Mutating a nanobody against a Bacteroidota cupin

The target was a cupin from Bacteroidota, possibly a single domain of it: MEVLSLLENITYAENHPAAQVLINNAYSKEIRIAFREGQEMKAHKAPYPIVIEIVEGCIDFGVEAQRYLLPKGSLITLEGNIVHDLKATADSIIRLSLYKADQIERVQQVAKGN

The starting binder was a nanobody, numbered sequentially here: QVQLQESGGGLVQPGGSLRLSCAASGFTIDNYAMSWVRQAPGEGREWVSDIFVVLNWKYYADSVKGRFTIARDNVKNTLYLLMDSLKSDDTAVYYCARSRVITDDLSGFDYWGQGTQVTVSS

Predicted starting complex, target first:
Amino acid sequence: MEVLSLLENITYAENHPAAQVLINNAYSKEIRIAFREGQEMKAHKAPYPIVIEIVEGCIDFGVEAQRYLLPKGSLITLEGNIVHDLKATADSIIRLSLYKADQIERVQQVAKGN
Amino acid sequence: QVQLQESGGGLVQPGGSLRLSCAASGFTIDNYAMSWVRQAPGEGREWVSDIFVVLNWKYYADSVKGRFTIARDNVKNTLYLLMDSLKSDDTAVYYCARSRVITDDLSGFDYWGQGTQVTVSS
């Protein structure tokens, strides 16, 4: 059993958001990302499904030419390989959960290893 | 014991290319931020690039953006810096560094390599 805080011992960066792996187990990685107002994660994608929680602050979230203003308490989920971006409109803390879908779906049992 | 060992430095002409390597032991790079930092003669240390390995999340200082590429090989537990279009002001000792948090604040780095010299002579 492990108890961690999303809101303690937070590191920020000057020129980009700061991120830290807080939990890494067989099923998921739990990552805290800290933004100063105005910082952004430019367009990117993850190979696995994700959930993003806005723990503090407010994020302007972009996906597929749409923008969503996500305040504290918002949750967003994306399938793997969907391009998205985040821009902090206030100092913000987010939790990113990255799920290891290939283990869940057992896709490797079907594939020949090529 | 945590170790970082840089290699691949040398003497190159302006416009030339080099690939730096940083072999990591005593930990896996997969759970950390890994960074390149350089120190020119008579100067302080300057952050160059970092990667948050788990997300393949890469950042570059403005002075190297478009010319340098940070990369890694998780199987070999090795970090790379691919340097193209080298200029004389890229002359420096290049250090590999580790942090639990991806940040451009050098005080956050807990382990450093010994450095490798890059010299770009005109």

All structures and effects on binding were computed by a predictive model rather than measured.

Round 1 tried Val101Leu in the binder's CDR3 loop, where valine rested against the target's Thr11, Ala18 and Gln20. Given this mutation, the model expected diminished binding, so the starting design remained the parent. The variant could not be placed reliably, but leucine may have been too long for the space.

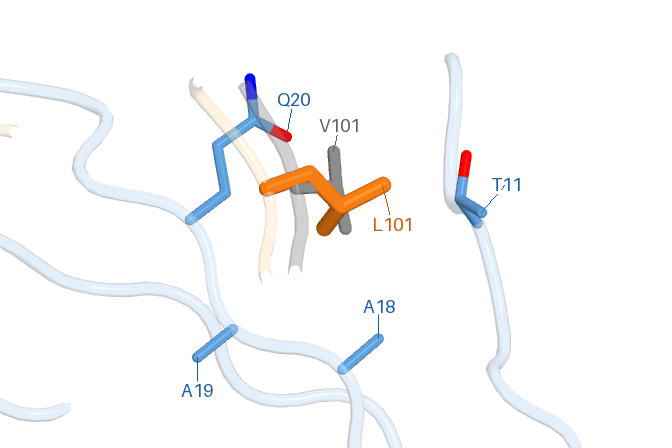
Val101Leu near target Thr11, Ala18 and Gln20, with the old side chain gray, the new one orange and target residues blue. Only one of the repeated predictions is pictured each time, with dashes for its possible hydrogen bonds; some don't hold up in repeat predictions, and the text doesn't count them.

Round 2 made Trp57Ser in CDR2, removing a ring that touched target Ala19, Ile33 and Met41. This probably made no difference to predicted binding, and the parent stayed. The variant's pose was uncertain, though the tie suggested that the large ring was dispensable.

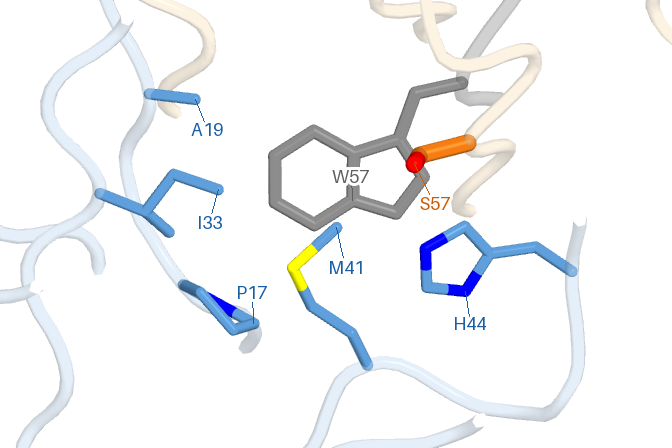
Trp57Ser near target Ala19, Ile33 and Met41.

Round 3 tested Asp104Glu in CDR3, where aspartate hydrogen-bonded to the backbone of target Glu14 and Asn15 and to the Asn15 side chain. Owing to this mutation, the modelled complex strengthened greatly, and the variant became the parent. Glutamate kept a hydrogen bond to target Asn15, but lost the backbone bonds and sat near the like charge of Glu14. Elsewhere, some contacts with target His16 and Asn24 disappeared. These changes did not explain the gain.

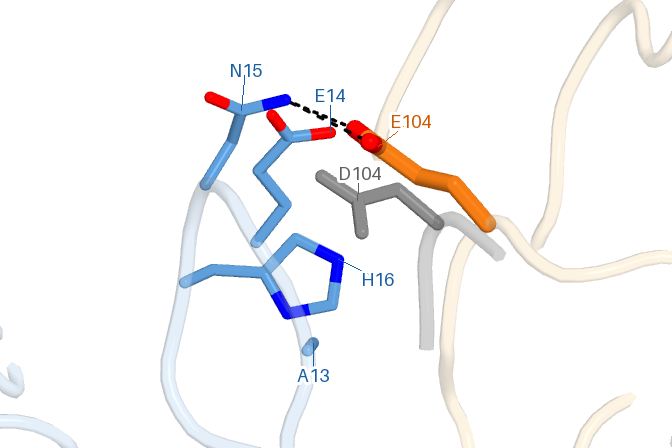
Asp104Glu near target Glu14, Asn15 and His16.

Round 4 combined Asp30Gln + Trp57Val + Ile102Ala. In the parent, Asp30 in CDR1 formed a salt bridge with target Lys29, Trp57 touched target Pro17, Ala19, Ile33 and Met41, and Ile102 lay against target Ala19, sharing a backbone hydrogen bond with it. My read on the prediction was a probable gain in affinity, and all three were carried forward.

Gln30 only grazed the target, Val57 met target Met41 and His44, and Ala102 kept the backbone bond, which needs no large side chain. The binder's Trp47 and Asp50 also regained contact with target His16. No single mutation could be given the credit.

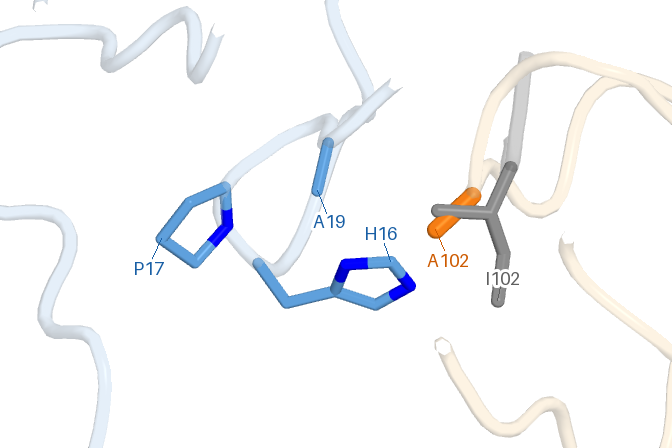
Ile102Ala near target His16, Pro17 and Ala19.

Round 5 tried Asn31Leu in CDR1, replacing an amide that hydrogen-bonded to target Asn24 and Lys29. Set against the parent, the variant was predicted to bind far more weakly, and it was dropped. Leucine touched target Asn24, but its side chain cannot form hydrogen bonds, a likely cost beside two polar partners. Some contacts with target His16, Glu40 and Ala46 also vanished.

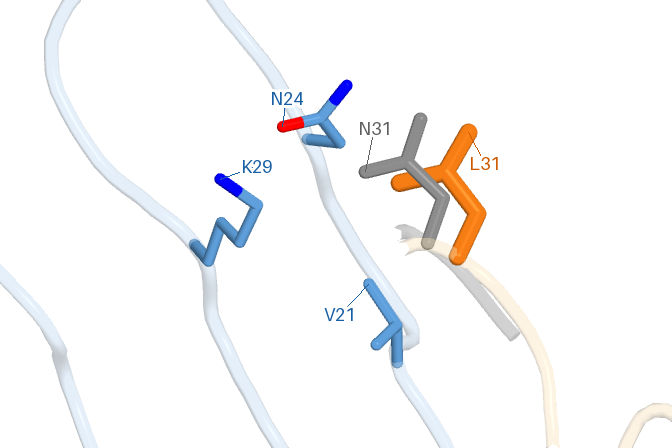
Asn31Leu near target Val21, Asn24 and Lys29.

Round 6 made the reversal Glu104Asp, where glutamate now touched target Ala13 and Glu14 and hydrogen-bonded to the Glu14 and Asn15 backbone and the Asn15 side chain. For this variant, computed affinity held about steady, and the parent kept Glu104. Aspartate made the same hydrogen bonds, so glutamate's earlier advantage may have depended on the surrounding sequence.

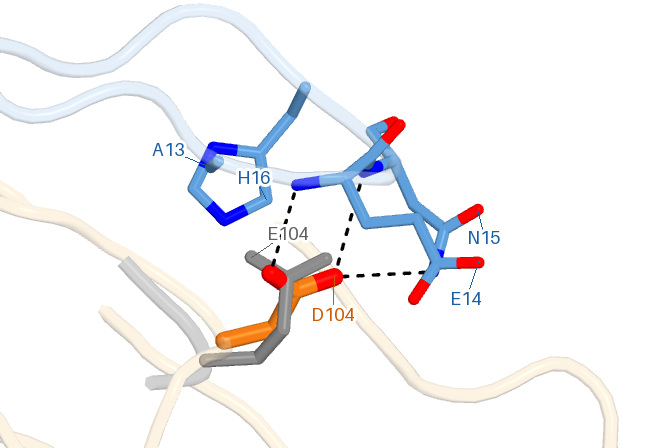
Glu104Asp near target Ala13, Glu14 and Asn15.

Round 7 tested Arg100Thr in CDR3, where arginine leaned on target Gln20. Given this swap, the model expected essentially unaltered binding, and the parent stayed. Threonine only brushed target Ala19, Gln20 and Val21, suggesting that arginine's contact and charge added little.

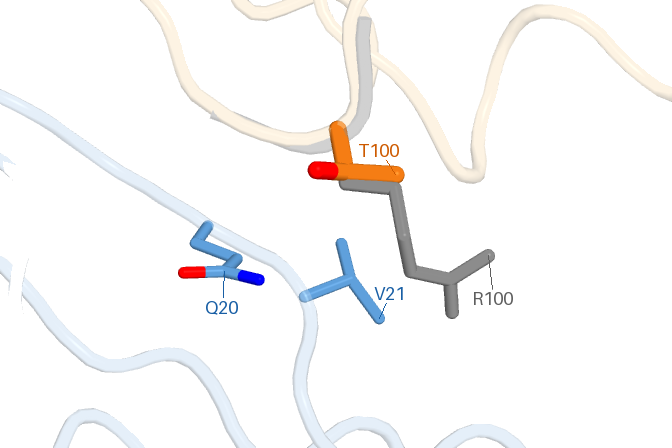
Arg100Thr near target Gln20 and Val21.

Round 8 made Thr103Val, at a CDR3 residue lying against target Thr11 and Ala13. By the model's account this probably impaired binding, so threonine was retained. Valine touched only target Ala13, and the binder's Trp47, Tyr59 and Glu104 lost contacts too. The two side chains are similar in shape, so threonine's hydroxyl may have suited this target loop better than a methyl group.

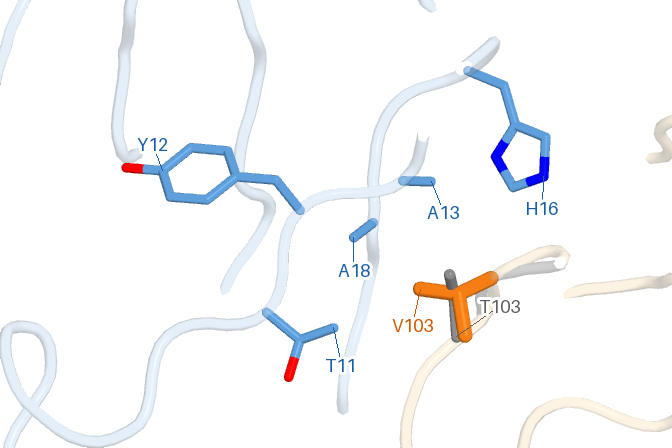
Thr103Val near target Thr11, Tyr12 and Ala13.

Round 9 tried Asn31Tyr, again replacing the hydrogen-bond partner of target Asn24 and Lys29. With this mutation, the modelled complex weakened greatly, and Asn31 stayed. No dependable pose emerged, but a bulky ring plausibly could not reproduce the small amide's bonding geometry.

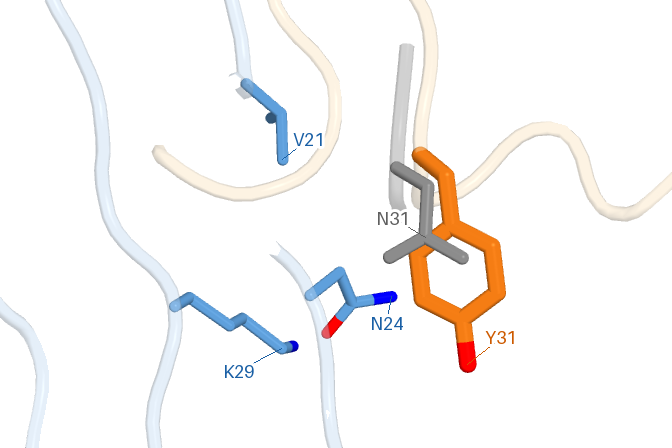
Asn31Tyr near target Val21, Asn24 and Lys29.

Round 10 tested Leu55Ile in CDR2, where leucine nestled against target Ile31 and Ala46. The prediction read as a large loss in affinity, and the parent was kept. Isoleucine merely skimmed target Met41, Lys45, Ala46 and Leu98, and no longer met Ile31. Branching closer to the backbone probably spoiled the fit, despite the same size and similar hydrophobicity.

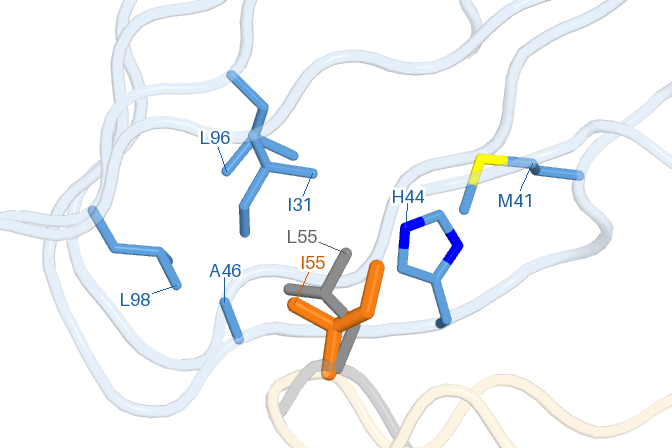
Leu55Ile near target Ile31, Met41, Ala46 and Leu98.

Round 11 combined Phe52Leu + Arg100Lys + Glu104Asp. The parent's Phe52, in CDR2, covered target Ala19, Gln20, Val21 and Ile31, while Arg100 touched target Gln20 and Glu104 bonded to target Glu14 and Asn15. Compared with the parent, the variant was predicted to bind far more weakly, and it was set aside.

Leu52 reached only target Ala19, Lys100 made glancing contact, and Asp104 kept the hydrogen bonds. Losing the aromatic ring was the likeliest cause, since Glu104Asp and another replacement of Arg100 had been tolerated, but Phe52Leu was not tested alone.

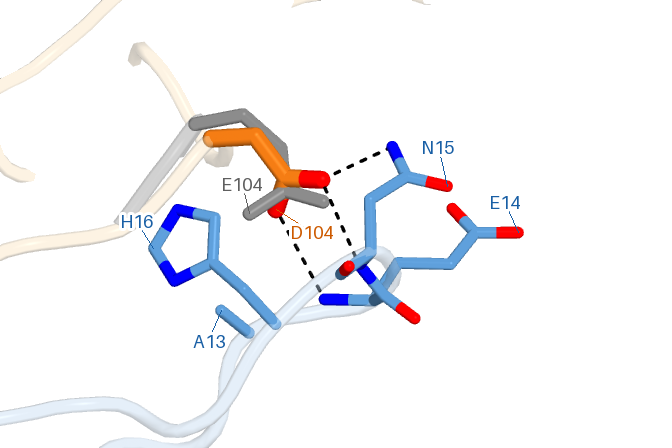
Glu104Asp near target Ala13, Glu14, Asn15 and His16.

Round 12 made Glu104Trp, replacing the carboxylate that bonded to the target loop at Glu14 and Asn15. For this variant, predicted affinity declined sharply, and Glu104 remained. The model could not settle on a pose. Tryptophan is bulky and cannot accept hydrogen bonds as either acid can, which may explain the loss.

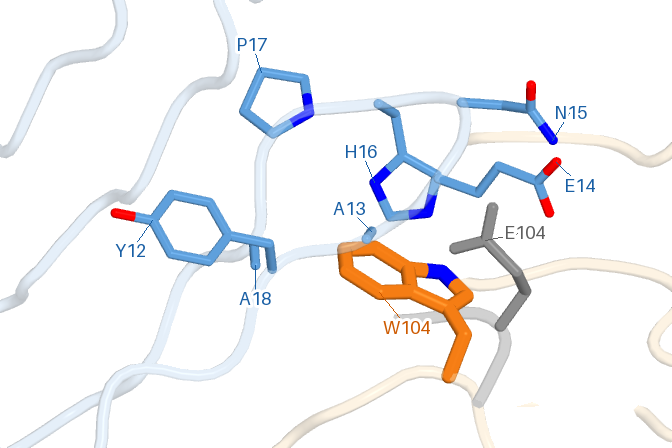
Glu104Trp laid onto the parent's pose, near target Ala13, Glu14, Asn15 and His16.

Round 13 tried Phe52His + Val54Ala + Ala102Ile. In the parent, Phe52 spanned target Ala19 to Val21 and Ile31, Val54 touched target Lys29, and Ala102 bonded to the backbone of target Ala19. Given these mutations, the model expected greatly diminished binding, and none was kept. Without a reliable pose or separate tests, the cause stayed open, though a smaller, more polar ring may have suited that largely hydrophobic patch poorly.

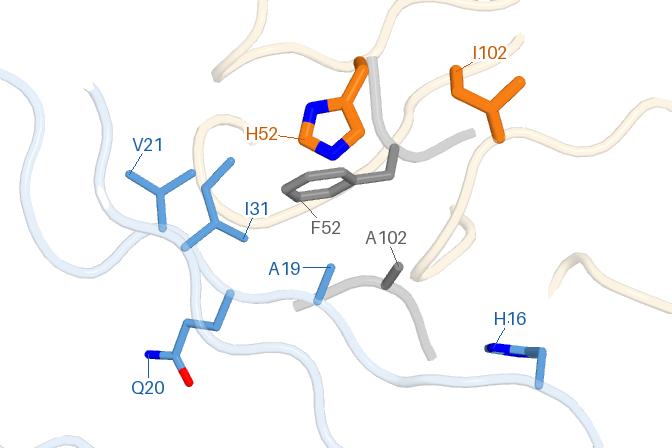
Phe52His + Ala102Ile near target Ala19, Gln20, Val21 and Ile31.

Round 14 tested Arg100Leu, revisiting the arginine beside target Gln20. This probably made no difference to modelled binding, and the parent stayed. Like threonine, leucine hardly reached the target, further suggesting that this side chain mattered little.

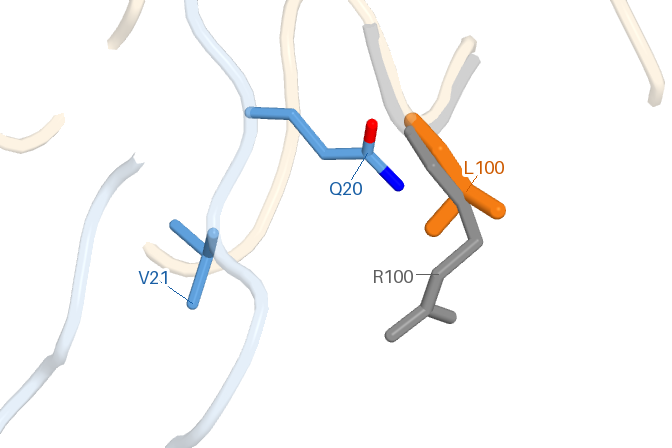
Arg100Leu near target Gln20 and Val21.

Round 15 made Asp50Thr in CDR2, where aspartate hydrogen-bonded to target His16. Owing to this mutation, the predicted complex weakened greatly, so Asp50 was retained. Threonine made no lasting target contact, and the binder's Trp47 and Tyr59 lost their respective contacts with target His16 and Glu40. Binder Glu104 picked up a bond to the histidine, but apparently could not substitute for a well-placed carboxylate at position 50.

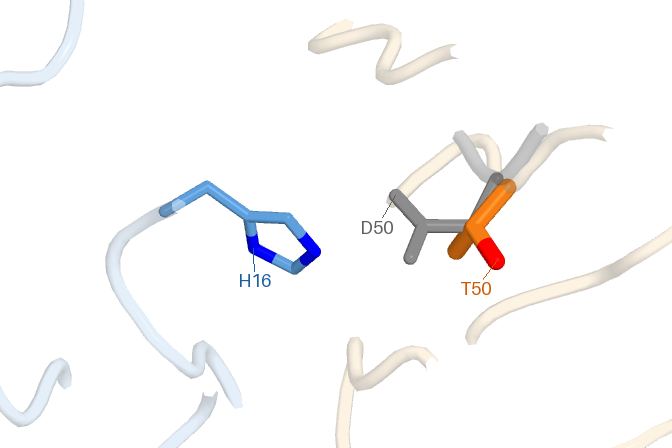
Asp50Thr near target His16.

Round 16 tried Gly108Leu in CDR3, where glycine had no consistent contact with the target. Against the parent, the variant was predicted to bind more tightly, and it was adopted. Leucine reached target Thr11, and the added packing probably outweighed a lost contact between binder Thr103 and target Ala13.

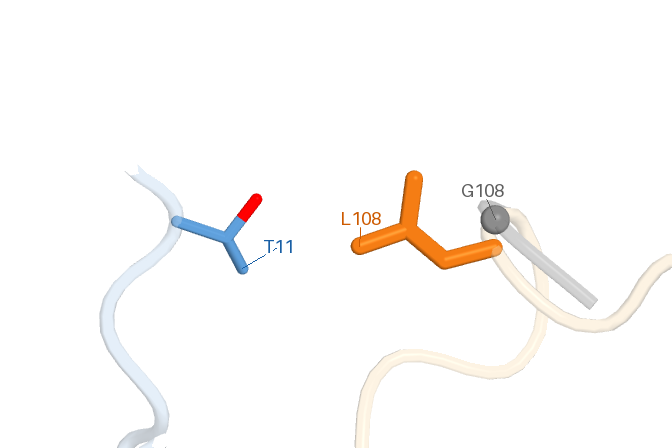
Gly108Leu near target Thr11.

The best design overall carried Asp30Gln + Trp57Val + Ile102Ala + Asp104Glu + Gly108Leu. It was predicted to bind far better than the start, with a confidently modelled interface.

Its sequence was: QVQLQESGGGLVQPGGSLRLSCAASGFTIQNYAMSWVRQAPGEGREWVSDIFVVLNVKYYADSVKGRFTIARDNVKNTLYLLMDSLKSDDTAVYYCARSRVATEDLSLFDYWGQGTQVTVSS

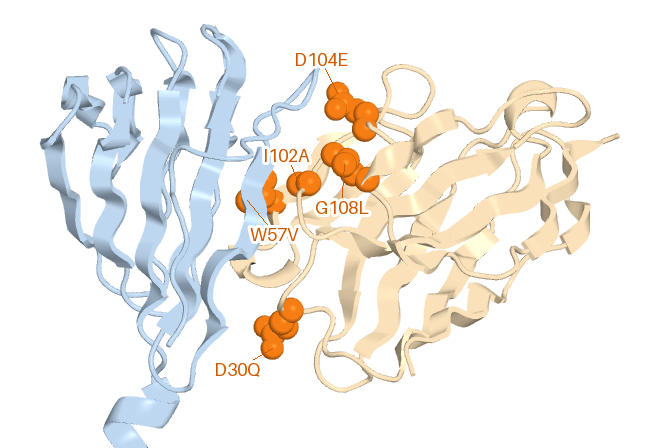
The whole final complex, with the target pale blue, the binder pale orange and side chains that differ from the start as orange spheres.

Against this target, the predictions favored closely fitted hydrophobic side chains on the strands: binder Phe52 over target Ala19 to Val21 and Ile31, Leu55 against target Ile31, and Val101 against target Ala18 and Gln20. Around these, they favored Asn31 bonding to target Lys29, Asp50 bonding to target His16, and an acid at binder position 104 engaging the target's Glu14 and Asn15, with glutamate matching or beating aspartate. Threonine was preferred to valine at binder position 103, and leucine to glycine at 108. Alanine sufficed for the backbone bond at 102, while 57 and 100 tolerated quite different side chains.

The predictions disfavored replacing the binder's polar groups at 31 and 104 with hydrophobic or bulky ones, removing the acid at 50 and, less certainly, giving up the phenylalanine at 52. They also argued against even the conservative changes of shape tried at 55 and 101.